# Minibinder variants against a pyridoxamine 5'-phosphate oxidase N-terminal domain-containing protein

The target was a pyridoxamine 5'-phosphate oxidase N-terminal domain-containing protein from the Terrabacteria group, or possibly one domain of it.

Target sequence: MNIMKLSDSARQLIGSDPATLVTINRDGSPQVSLVWVTVQSRADGGDELVTAHLQEHQKIRNIRRDPRVAVTIASTDRSGPQTPYLSIRGTARVEEGGAPELLDEIATTIFGPGTGFPPPDAPPGYLTRITIEKVGGVGPWAA

Starting 77-residue minibinder: GEREVELPDGSIVIYRIEDNEAHVGVRSDDGDIVVHEYFPKSKKLWVFVYDANSKPLYQVTIDLSGDEPKVEIKNFQ

Predicted complex (target, then binder):
């Protein structure tokens, strides 16, 4: 099993930009959604992606049935001939609880303190943790 | 049906609630991006709007508990 650490350039892209998450429906078709994603350190020294959801959405049911996922984020760097983008393939797992805390951290990082999101009565929700299996796309992270 | 919120820069947040889920988009000339979360018990919809470079533009809160939506917009520009 490969231990994956993300480059500094990939880490900078993740967590500020909304990511596109792809999960697999029961019929094999893709389900695509925009999510906030962060990087967290694993105990084994690698990195993983973590996203949070306050409700049980179709993507959570999809992951529980078929854990293969993809994540893509276009870079903010528009200076070159191609827009760079990060592409990650991985395997996801769902944990119950922890969503309000992570969403508060992400919202504060992006919008600063005082967003009021999530509200104090938000449910514990779900965390989706993504083991990174391959990093690609176009840009410095694809080397 | 769909409902709309006009933002100060002229872009439009479009939303619809169906089966306790929100469907949200943004119509803009600049490729703006939205992320949203809907709370069915309180009937509040939170929409975070970014520009195409992922810079935060707006936080939009839409309270749907009454007959008419109540909208609050924070501008981060």

The target's site combined nonpolar residues (P18, W36, L54, I110, F111, F117 and P119) with polar ones (D17, H53, Q55, T115 and D121). The starting binder met it mainly through strands 4 and 5 and nearby loops.

All structures and binding outcomes described here were computed, not measured. Each candidate was made from, and compared with, the incumbent, the best design up to that point. Substitutions always refer to the binder.

## 1. F39L/K44R

Relative to the starting design, F39L/K44R gave a far better predicted binder. Leucine kept the phenylalanine's contacts with target L54, P119 and P123 but gave up F117 and A122. Whereas K44 had no stable partner, arginine lay against target P119 and formed a salt bridge with D121. Binder E37 also gained a hydrogen bond to target H53. Either substitution could have driven the gain, and both were carried forward.

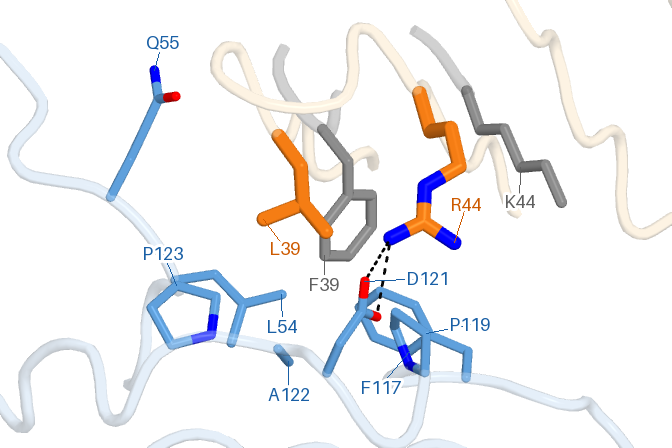
F39L/K44R near target L54, F117, P119, D121 and P123, with old side chains in gray, new ones in orange and target residues in blue. Dashes in these pictures mark polar contacts in a single prediction; the text counts only contacts that most of the models share.

## 2. Y38K/F48L

Y38K/F48L was modeled next and appeared to impair binding severely. Y38 had only grazed target Q55, whereas F48 had nestled against target W36, F111 and F117. The candidate could not be placed reliably on the target, possibly because leucine filled this aromatic cluster less well.

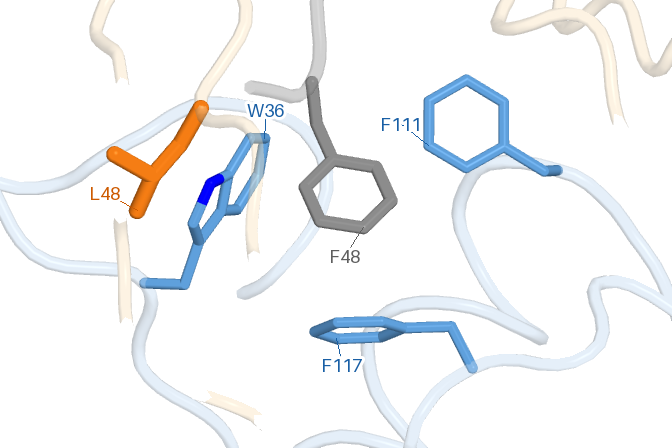
F48L beside target W36, F111 and F117.

## 3. N20S/A52H

For N20S/A52H, the prediction was essentially no change from the incumbent, which was retained. Position 20 lost its backbone hydrogen bond to target Q55, and histidine, like alanine, only brushed target T76. Both loop positions seemed peripheral.

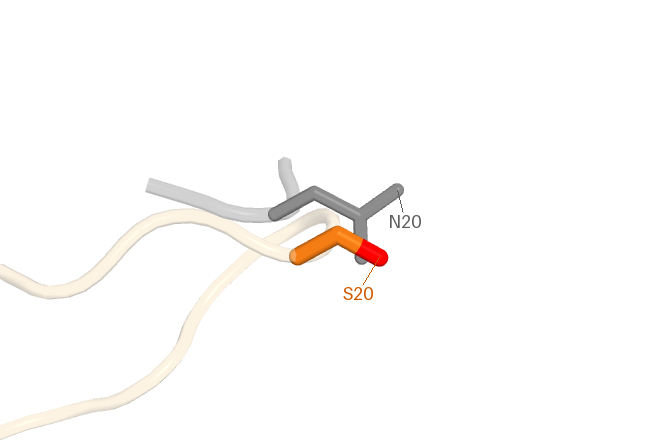
N20S, with no target residue near enough to be drawn.

## 4. F48L/S54G/L57Q

Compared with the incumbent, F48L/S54G/L57Q made a far poorer predicted binder. No dependable complex emerged. Besides the F48 ring, the candidate lacked the S54 hydroxyl beside target D17, where there had been a hydrogen bond, and a leucine that had skimmed target F111. The recurrence of F48L cast suspicion on it without isolating it.

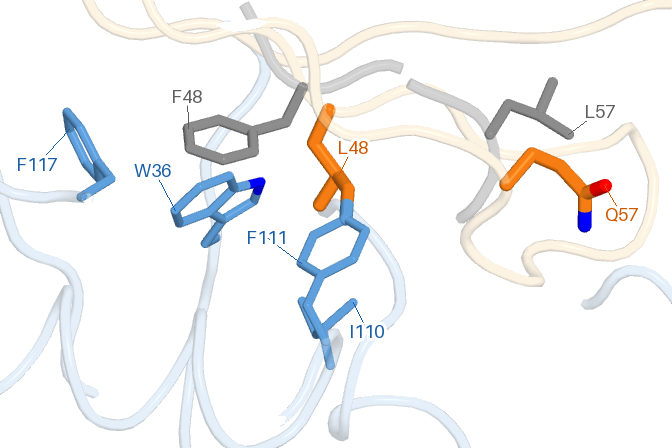
F48L and L57Q with target W36, I110, F111 and F117.

## 5. E37M/F48Y

When modeled, E37M/F48Y appeared to weaken binding greatly, leaving the binder's position uncertain. E37 had hydrogen-bonded to target H53 and the backbone of target L54, a role for which methionine is poorly equipped. Tyrosine kept the ring at position 48 but added a hydroxyl that may have been costly to bury.

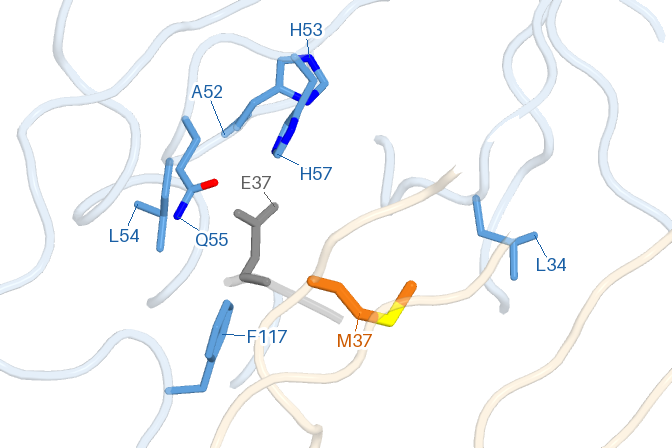
E37M among target H53, L54, Q55 and F117.

## 6. F48V/L57V/Q59N

F48V/L57V/Q59N was a predicted regression from the incumbent. V48 still reached target W36 and F111 but not F117, and V57 had no lasting contact. N59 met target F111 in place of glutamine's hydrogen bond to the target T115 backbone. Binder V35 and W46 found new partners, which apparently did not make up for the shorter side chains.

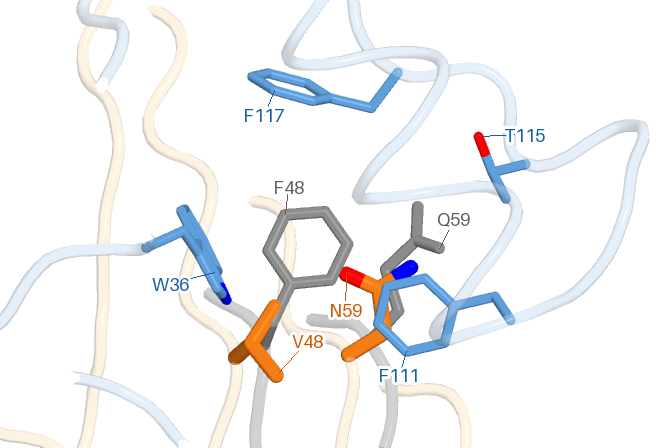
F48V and Q59N with target W36, F111, T115 and F117.

## 7. W46Y/F48I/E72D

Relative to the incumbent, W46Y/F48I/E72D produced a much poorer predicted binder, with no convincing bound arrangement. W46 had covered target F117 and P119, next to binder F48, while E72 had made no stable contact. Shrinking two neighboring aromatics probably removed too much nonpolar surface around target F117.

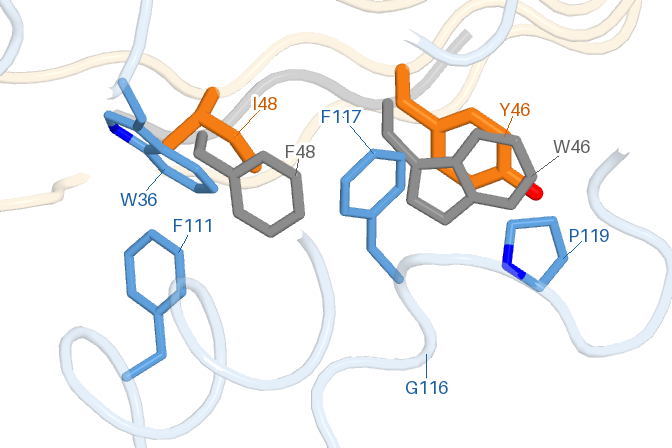
W46Y and F48I facing target W36, F111, F117 and P119.

## 8. Y38A/L39F

Modeling of Y38A/L39F suggested impaired binding. Position 38 stayed at the fringe of target Q55, and binder N20 lost its backbone hydrogen bond to that residue. The restored phenylalanine touched target A122 as well as L54, P119 and P123, so wider contact did not mean a better design. Leucine may have fitted better, although the loss of Y38 could also have mattered.

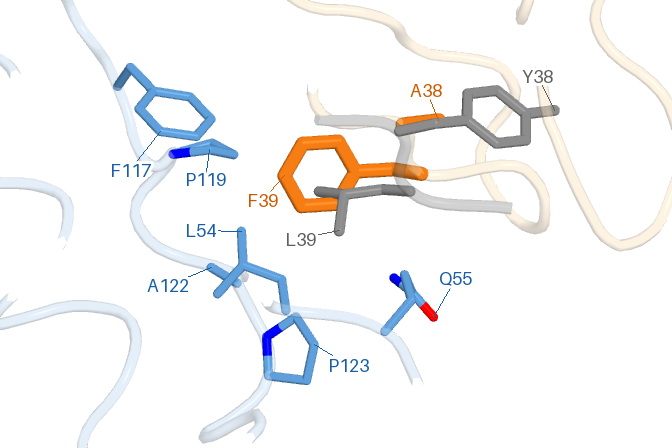
Y38A/L39F near target L54, Q55, P119, A122 and P123.

## 9. F48V/Q59D

For F48V/Q59D, the computed result was a large regression, and no reliable complex was obtained. F48V had been less damaging in candidate 6, alongside L57V/Q59N. Aspartate may have added a penalty by placing a charge that cannot donate hydrogen bonds near the backbone of target T115.

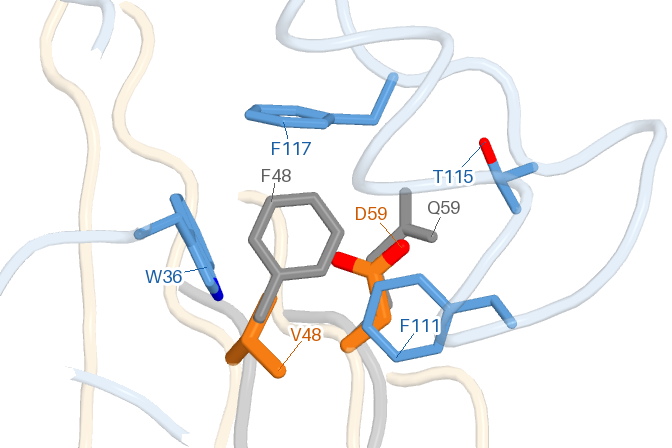
F48V/Q59D beside target W36, F111, T115 and F117.

## 10. S54A/Q59R

S54A/Q59R gave a binder predicted to be about equivalent to the incumbent, and was not carried forward. Alanine still rested on target D17 without serine's hydrogen bond, suggesting that this bond was dispensable. Arginine preserved the hydrogen bond to the target T115 backbone, though not glutamine's packing there.

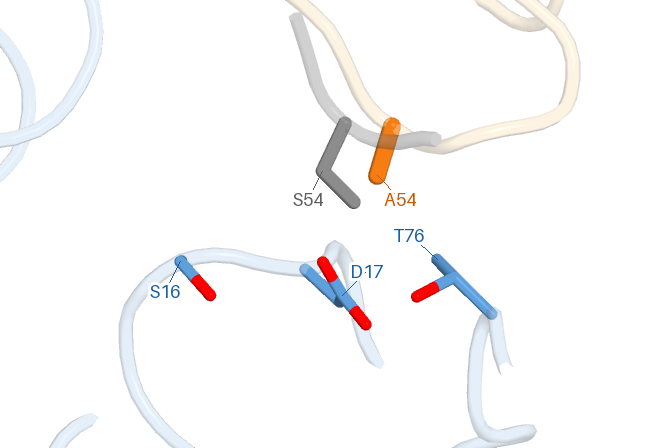
S54A near target S16, D17 and T76.

## 11. F48T/F76K

In the model, F48T/F76K appeared to impair binding heavily, and the binder's placement was unresolved. Both phenylalanines had leaned on target F111. A small polar residue and a charged one presumably made poor partners for that hydrophobic surface.

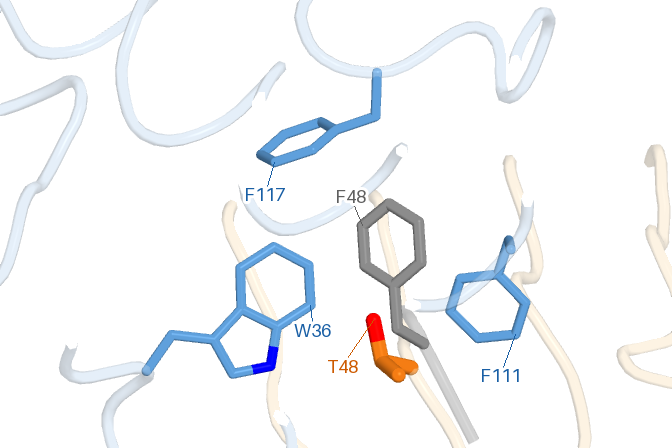
F48T opposite target W36, F111 and F117.

## 12. I33V/V34A

I33V/V34A was a predicted improvement and became the incumbent. V33 sat against target P18 as isoleucine had, and position 34 remained in marginal contact with target L34. The contacts did not explain why trimming these strand 4 residues helped.

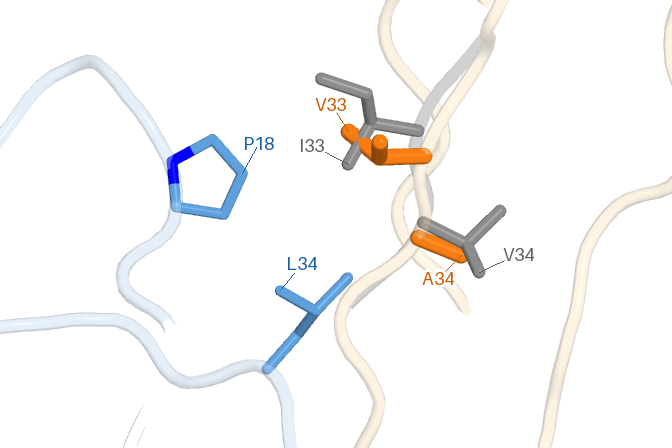
I33V/V34A with target P18 and L34.

## 13. V35M/R44L/Y50K

Against the new incumbent, V35M/R44L/Y50K made a far poorer predicted binder. Y50 had contacted target P18 and F111 and hydrogen-bonded to W36; lysine instead paired with target D17. M35 left target W36 for I106, A107 and F117, and L44 lost arginine's contacts. Binder E37 also lost both hydrogen bonds, and F48 parted from target W36. The interface seemed to have shifted, at a cost the new salt bridge did not repay.

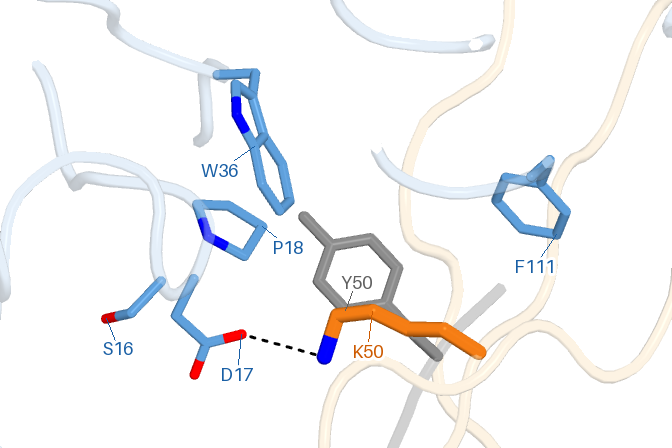
Y50K among target D17, P18, W36 and F111.

## 14. F48I/P56V

The modeled pair F48I/P56V appeared to weaken binding sharply and yielded no trustworthy complex. Both original residues had touched target F111. Isoleucine is hydrophobic but lacks a flat aromatic face, and removing the proline may also have loosened its loop.

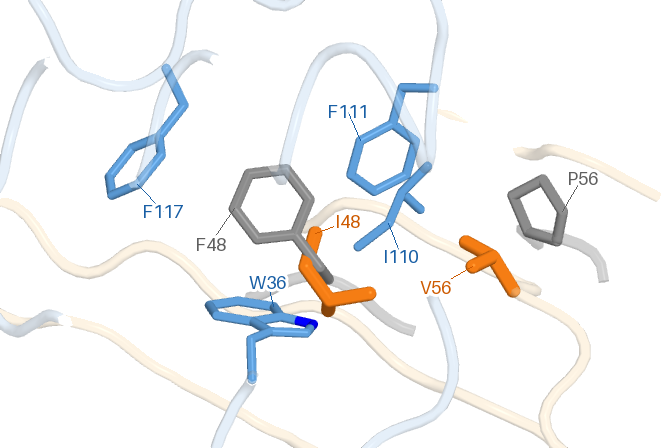
F48I/P56V near target W36, I110, F111 and F117.

## 15. P40K/A52S/Q59L

For P40K/A52S/Q59L, the prediction was an improvement, and all three were carried forward. K40 kept proline's packing against target Q55 and added a backbone hydrogen bond to it, plausibly because lysine has the amide hydrogen that proline lacks. The binder Y38 backbone also bonded to target Q55. L59 lay against target T115 without glutamine's hydrogen bond, and S52 stayed marginal to target T76 and R78. The individual contributions were not separated.

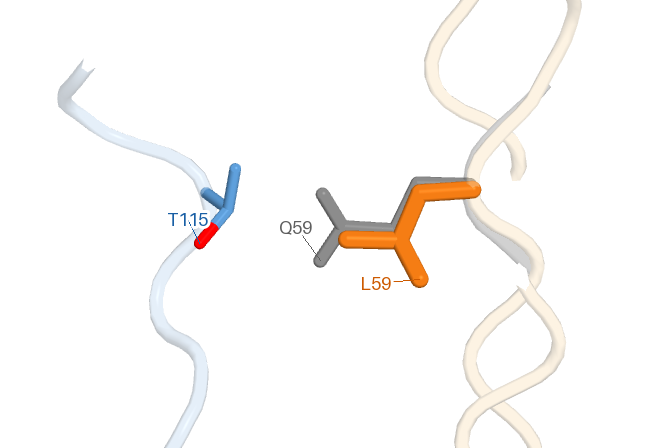
Q59L beside target T115.

## 16. L59A/K74V

Relative to that incumbent, L59A/K74V gave a much poorer predicted binder. Alanine no longer reached target T115. V74 touched that residue instead, but lost lysine's hydrogen bond to the target G114 backbone. The backbone bonds from binder Y38 and K40 to target Q55 also disappeared, suggesting that a looser hold on one loop disturbed another.

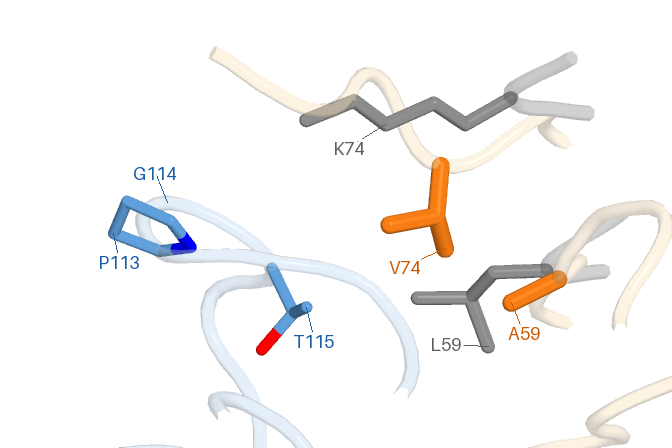
L59A/K74V along target P113, G114 and T115.

## 17. N20S/R44K

As modeled, N20S/R44K appeared to leave binding largely unaffected, and the incumbent stood. S20 lost the backbone hydrogen bond to target Q55, and K44 lost the packing on target P119 and the salt bridge to D121. This tolerance hinted that F39L had mattered more than K44R in candidate 1.

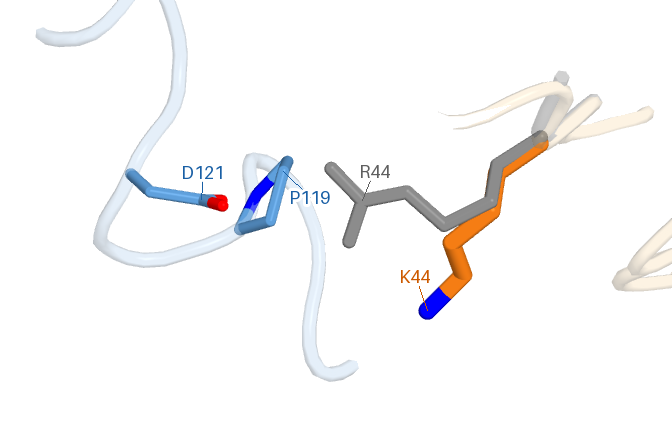
R44K with target P119 and D121.

## 18. F48L/L59D

F48L/L59D was computed to be a large regression, with no credible bound position. In the incumbent, F48 had contacted target W36, A107, F111 and F117, and L59 had rested on target T115. The pair probably underfilled the aromatic cluster while putting a charge where nonpolar packing had been.

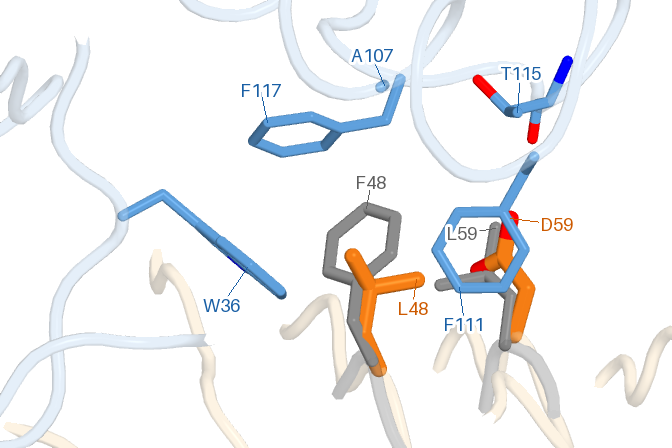
F48L/L59D near target W36, A107, F111, T115 and F117.

## Final design and preferences of the site

Candidate 15 was the best overall and was predicted to bind far better than the start, with a confidently modeled interface. It carried I33V/V34A/F39L/P40K/K44R/A52S/Q59L.

Final sequence: GEREVELPDGSIVIYRIEDNEAHVGVRSDDGDVAVHEYLKKSKRLWVFVYDSNSKPLYLVTIDLSGDEPKVEIKNFQ

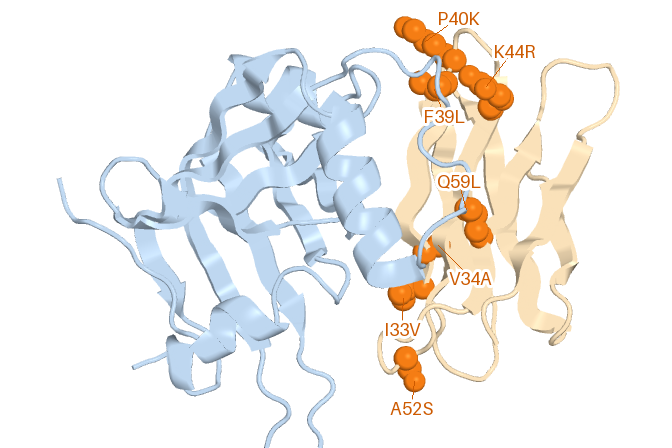
The final complex, with the target in pale blue, the binder in pale orange and side chains that differ from the start as orange spheres.

The predictions favored an aromatic core of binder W46, F48 and Y50 over target W36, F111 and F117, flanked by nonpolar binder V35, P56 and F76. Every candidate that replaced F48, whether with leucine, isoleucine, valine, threonine or tyrosine, fared worse, although none changed it alone.

Around that core, the favored designs had leucine at 39 against target L54 and P123, glutamate at 37 bonding to target H53, and small residues at 33 and 34. They also had a backbone at 40 free to bond with target Q55, and lysine at 74 reaching the target G114 backbone. Position 59 accommodated leucine, glutamine or arginine, all able to reach target T115, whereas alanine, asparagine and aspartate appeared only in poorer candidates. Positions 20, 44, 52 and 54 each tolerated some change.

Because substitutions were always combined, these preferences remained inferences. On balance, the predictions argued against shrinking the aromatic core, introducing charge into it, or shortening the side chains that held target G114 and T115.